Fitting a minibinder to an acidic strand edge

How can a small helical protein grip a surface that mixes an exposed strand, hydrophobic side chains and a cluster of negative charges? Such a site offers backbone hydrogen bonds, nonpolar packing and salt bridges, but each polar group must give up some water to take part. Here the target was a transketolase C-terminal domain-containing protein from Acidobacteriota.

Target sequence: MRYPRGNGVGVSVDREPELLEIGKGEILCDGGEIAIVAYGSMVPPSLAAAEHLAKEQIETTVVNARFVKPLDAPLLLALARTKRLIVTVEEAYLAGGFGSAVLELLEENGLQDKVRVVRMGIPDRLITHGDAKLLLAKYGLDADGIYNRVKESIDVLDERRTKPQRVIT

Starting binder, 82 residues: SRREEEFYRELERFVEEFRRGRGREALREFLRRLRARGFEPAVYLIGSISWRRLRELVLRDPERFKERRRREFRKLYEEYAQ

All structures were computed, and every verdict came from a prediction about the interface, with no affinity measured.

At the start, binder residues Ser48 and Ser50 formed backbone hydrogen bonds with target Ile27. Binder Tyr44 and Leu45 covered a hydrophobic helix, while Arg64, Arg68 and Arg69 met the target's Asp30 and Glu59. Every swap was made in the binder and judged against the working design, the best one so far.

With Arg68Trp + Glu79Phe, predicted affinity fell sharply. Arg68 had bridged to target Asp30 and Glu59, and Glu79 to target Arg81. Aromatic rings cannot replace those charge pairs, which may explain why the binder found no reliable placement, though neither swap was tested alone.

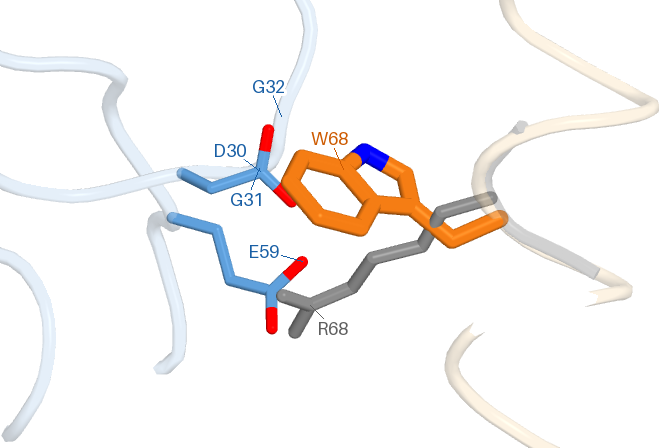
Arg68Trp near target Asp30 and Glu59, laid onto the earlier pose, with the old side chain gray, the new one orange and target residues blue. Only one of the repeated predictions is pictured each time, with dashes for its possible hydrogen bonds; the description keeps to bonds found in a majority of the models.

Arg55Asp + Lys75Leu scored above the start and became the working design. Position 55 had no lasting target contact. Leu75 kept the packing against target Thr82 but surrendered lysine's hydrogen bond there and its salt bridge to Glu33; binder Glu79 also lost its bridge to Arg81. Leucine may pack at a lower cost in shed water, but the credit belonged to the pair.

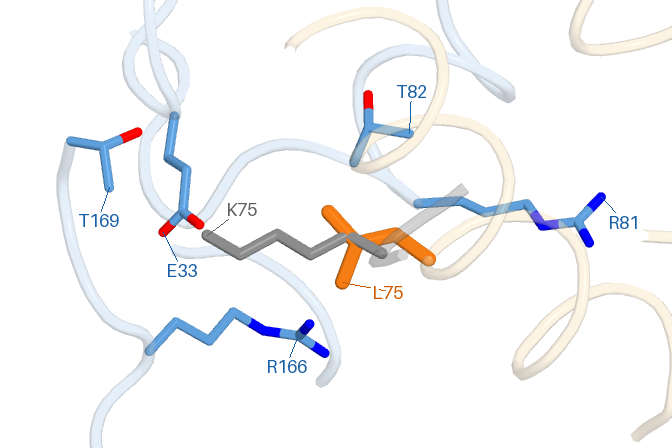
Lys75Leu beside target Glu33, Arg81 and Thr82.

Gly23Gln + Ser48Lys left predicted affinity about level. Lys48 retained the backbone bond to target Ile27 and added a salt bridge to Asp72, while position 23 stayed off the interface. The binder shifted, however, and its Arg28 lost a bridge to target Glu16, perhaps offsetting the gain.

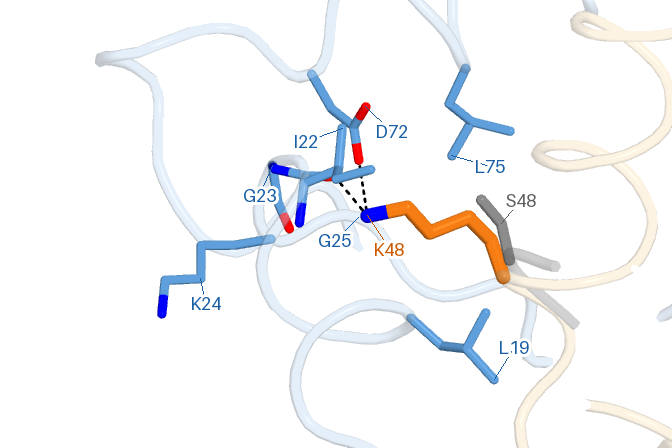
Ser48Lys near target Asp72 and Leu75.

Leu27Val + Leu75Phe was predicted to diminish binding. Phe75 still lay against target Thr82, and binder position 27 made no persistent contact, yet the pose moved. The ring may have been too bulky, or valine may have unsettled its helix.

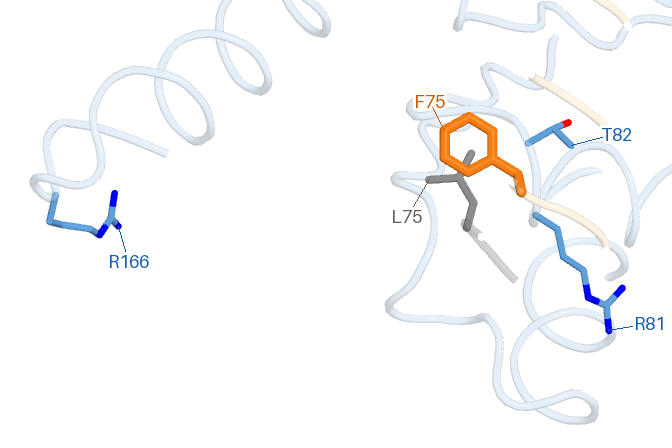
Leu75Phe beside target Arg81 and Thr82.

The predicted effect of Arg24Tyr was strongly negative. Neither side chain held a stable contact with the target, but the binder adopted a different pose. The contacts did not explain why.

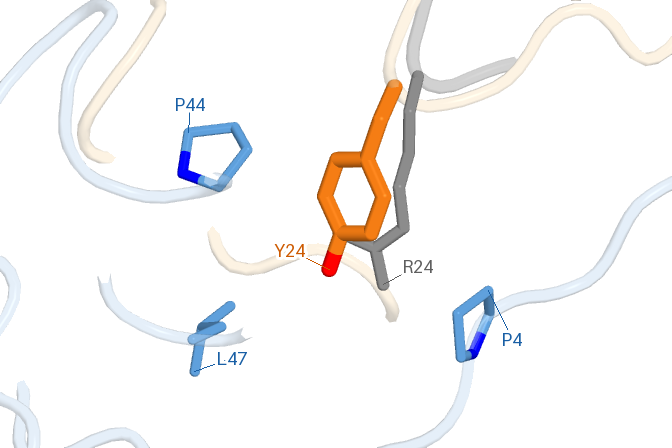
Arg24Tyr near target Pro4, Pro44 and Leu47, with the old binder laid onto the new pose.

Trp51Pro raised predicted affinity and was carried forward. Tryptophan had no regular target partner, and proline only grazed Glu26. Elsewhere, binder Arg32 replaced Arg28 in bridging to target Glu16, and Arg35 packed against Glu18. Proline often suits the start of a helix, so it may have steadied the neighboring loop that followed the target's strand.

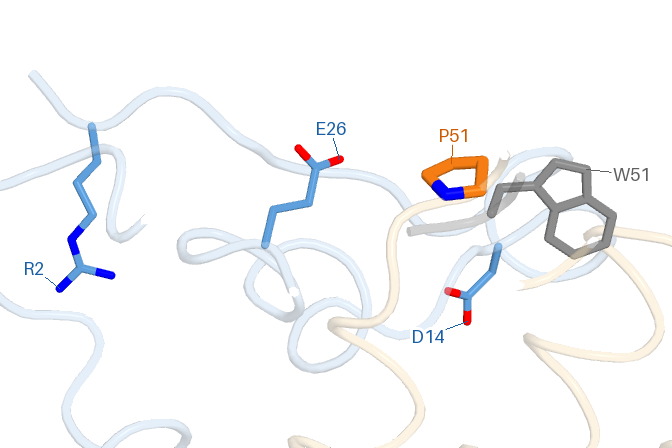
Trp51Pro near target Glu26.

Tyr44Leu was computed to be roughly neutral. Tyrosine had touched target Ile22 and Pro74, whereas leucine reached only Pro74. Binder Glu72 gained packing against Thr82 as Arg35 lost it against Glu18. The aromatic ring appeared dispensable.

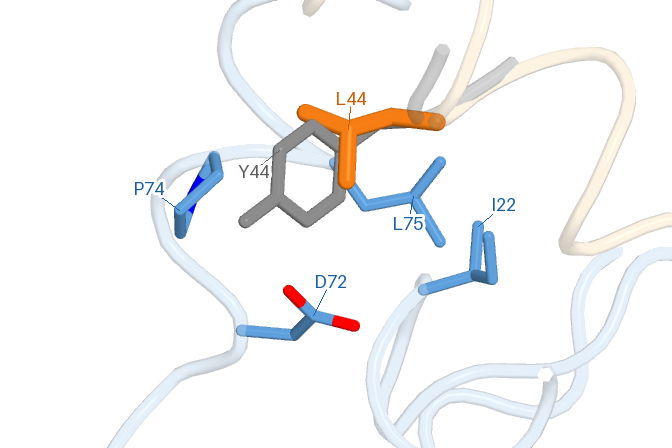
Tyr44Leu beside target Ile22 and Pro74.

Tyr44Ala + Glu78Pro was predicted to boost binding, and both swaps joined the working design. Alanine still touched target Pro74, while position 78, in a loop, remained without a steady partner. Contacts with target Glu16, Leu19 and Ile22 disappeared, so extra packing could not explain the gain. A smaller residue at 44 or a stiffer loop might have helped.

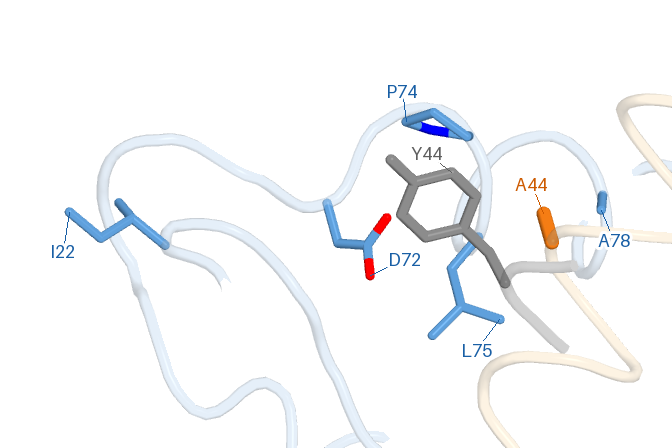
Tyr44Ala beside target Ile22, Pro74 and Leu75.

Ala44Thr + Arg71Lys scored about even with the working design. Threonine extended the packing from target Pro74 to Leu75, and Lys71 formed a salt bridge with Glu33, which arginine had merely brushed. These added contacts brought no clear advantage.

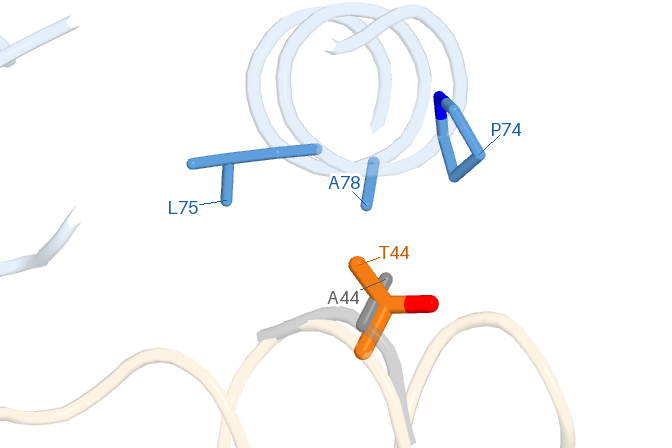
Ala44Thr beside target Pro74, Leu75 and Ala78.

Predicted affinity hardly moved with Ile46Met + Arg68Lys. Position 46 stayed out of the interface. Lys68 kept the hydrogen bond to target Asp30's backbone and the bridge to Glu59, but lost the Asp30 bridge and the packing on Asp30 and Gly31. Given the earlier tryptophan design, a flexible positive side chain seemed to matter more than arginine itself.

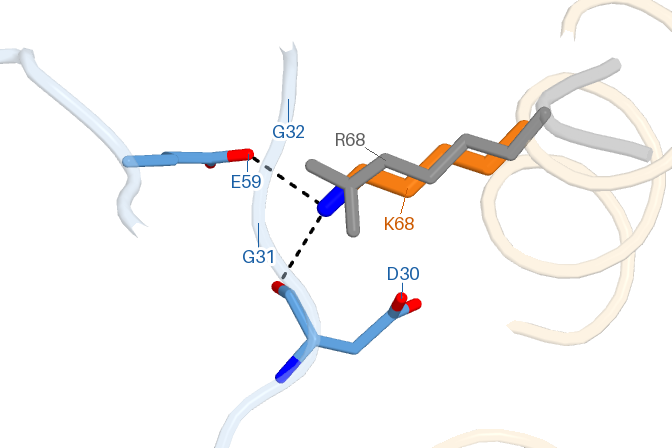
Arg68Lys near target Asp30, Gly31 and Glu59.

Tyr8Glu + Ser50Asn had little predicted effect. Position 8 did not engage the target. Asn50 preserved the backbone bond to Ile27 and added a hydrogen bond to Glu26, possibly one worth little more than the bonds to water it replaced.

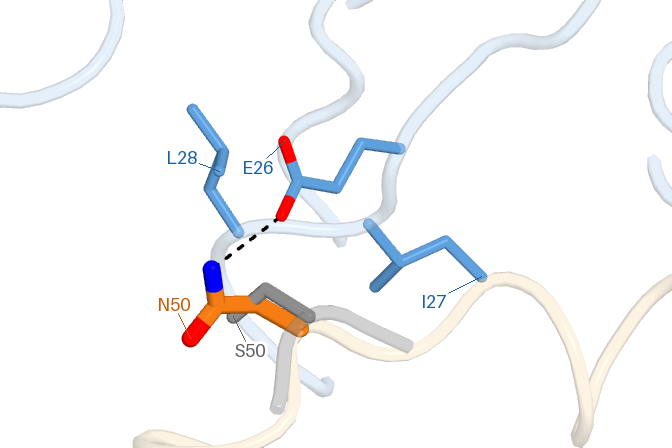
Ser50Asn beside target Glu26, Ile27 and Leu28.

For Pro41Ala + Ser50Val, predicted binding was essentially unchanged. Either residue at 41 only skimmed target Ala78 and Arg81. Val50 added packing against Leu28 and, like serine and asparagine, bonded to Ile27, suggesting that this position worked mainly through its backbone.

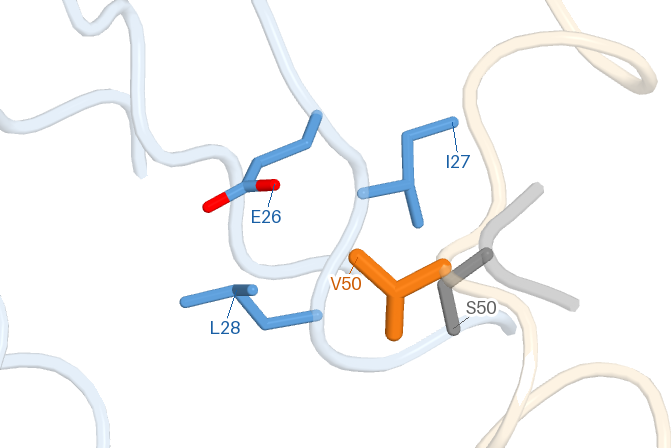
Ser50Val beside target Glu26, Ile27 and Leu28.

Arg71Lys + Leu75Met scored neither clearly above nor below the working design. Lys71 again paired with target Glu33, and methionine took over leucine's place against Thr82. A flexible hydrophobic chain thus looked acceptable at 75.

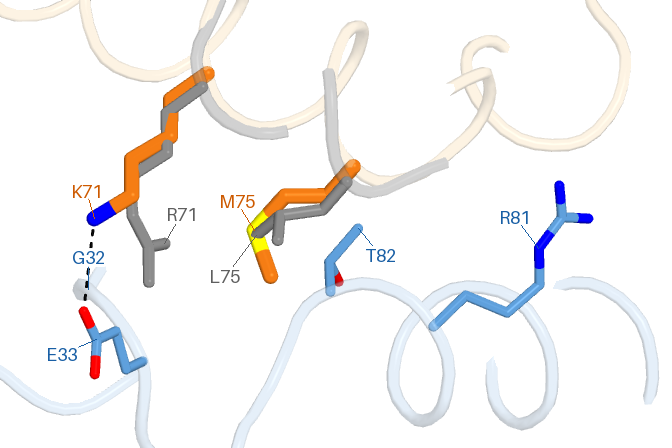
Leu75Met + Arg71Lys near target Glu33 and Thr82.

The computed effect of Arg53Leu + Leu76Met was close to nil. Leu53 packed along target Ile27, Leu28 and Cys29, a stretch arginine had scarcely reached. Met76 kept Thr82 but lost leucine's contacts with Ala78 and Arg81, and binder Ile49 left Ile27. Gains and losses may have canceled.

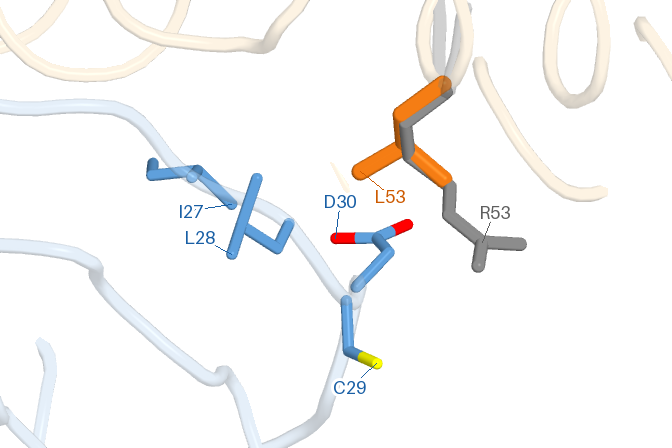
Arg53Leu along target Ile27, Leu28 and Cys29.

Ile49Ala + Leu76Asp was computed to be highly unfavorable, and no dependable pose emerged. Ile49 had rested on target Ile27, and Leu76 on Ala78, Arg81 and Thr82. Shrinking one and charging the other probably undermined two hydrophobic contacts at once, though their shares of the loss were unknown.

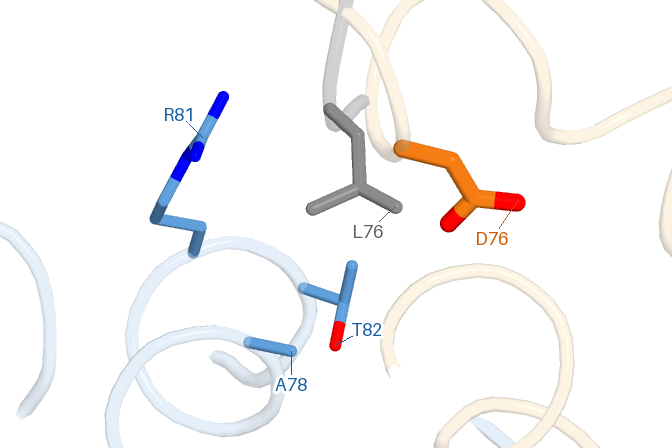
Leu76Asp near target Ala78, Arg81 and Thr82, laid onto the earlier pose.

Arg53Tyr + Arg71Trp lowered predicted affinity. Tyr53 packed along target Leu28, Cys29 and Asp30 and hydrogen-bonded to the Asp30 backbone, while Trp71 lay against Gly32 and Glu33. Binder Leu57 lost its contact with Asp30. Removing two positive charges beside acidic residues may have cost more than the rings returned.

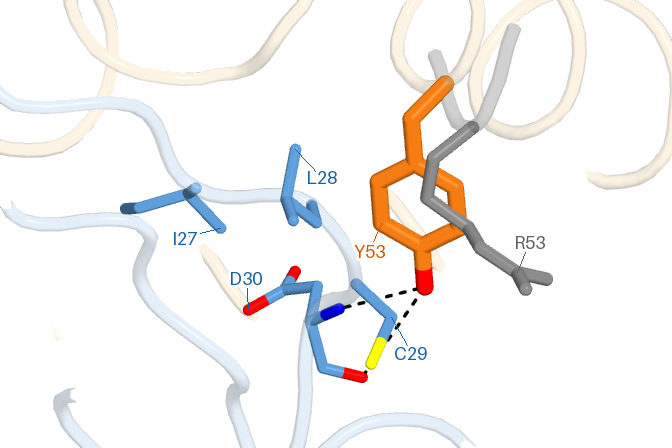
Arg53Tyr along target Leu28, Cys29 and Asp30.

The best design overall carried Tyr44Ala + Trp51Pro + Arg55Asp + Lys75Leu + Glu78Pro. It scored far above the start, with a confidently predicted interface.

Final binder: SRREEEFYRELERFVEEFRRGRGREALREFLRRLRARGFEPAVALIGSISPRRLDELVLRDPERFKERRRREFRLLYPEYAQ

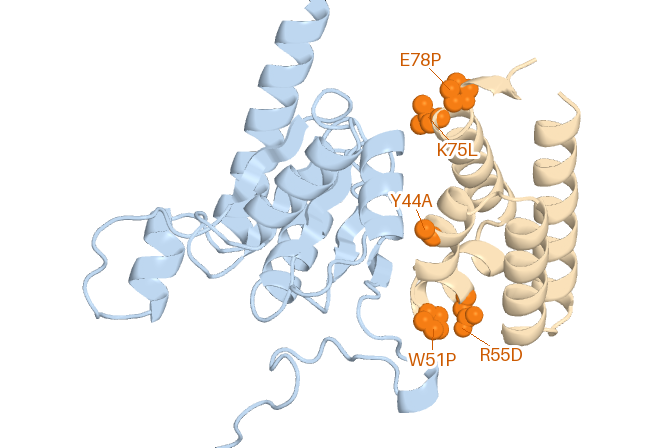
The final complex, with the target pale blue, the binder pale orange and side chains changed from the start as orange spheres.

What did this target want? The predictions favored backbone pairing from binder positions 48 and 50 to target Ile27, with latitude in those side chains. Around it they favored aliphatic packing: Leu45 on target Ala78 and Leu79, Ile49 on Ile27, and leucine or methionine at 75 and 76 against Thr82. Alanine sufficed at 44, over target Pro74. The acidic patch of Asp30 and Glu59 was matched by binder arginines at 64, 68 and 69, with lysine tolerated at 68, and proline was favored at 51.

The predictions argued against tyrosine at 24 and, on the weaker evidence of paired swaps, against aromatic rings at 53, 68, 71, 75 and 79, or alanine at 49 combined with aspartate at 76. Adding contacts at the rim was no guarantee of higher predicted affinity.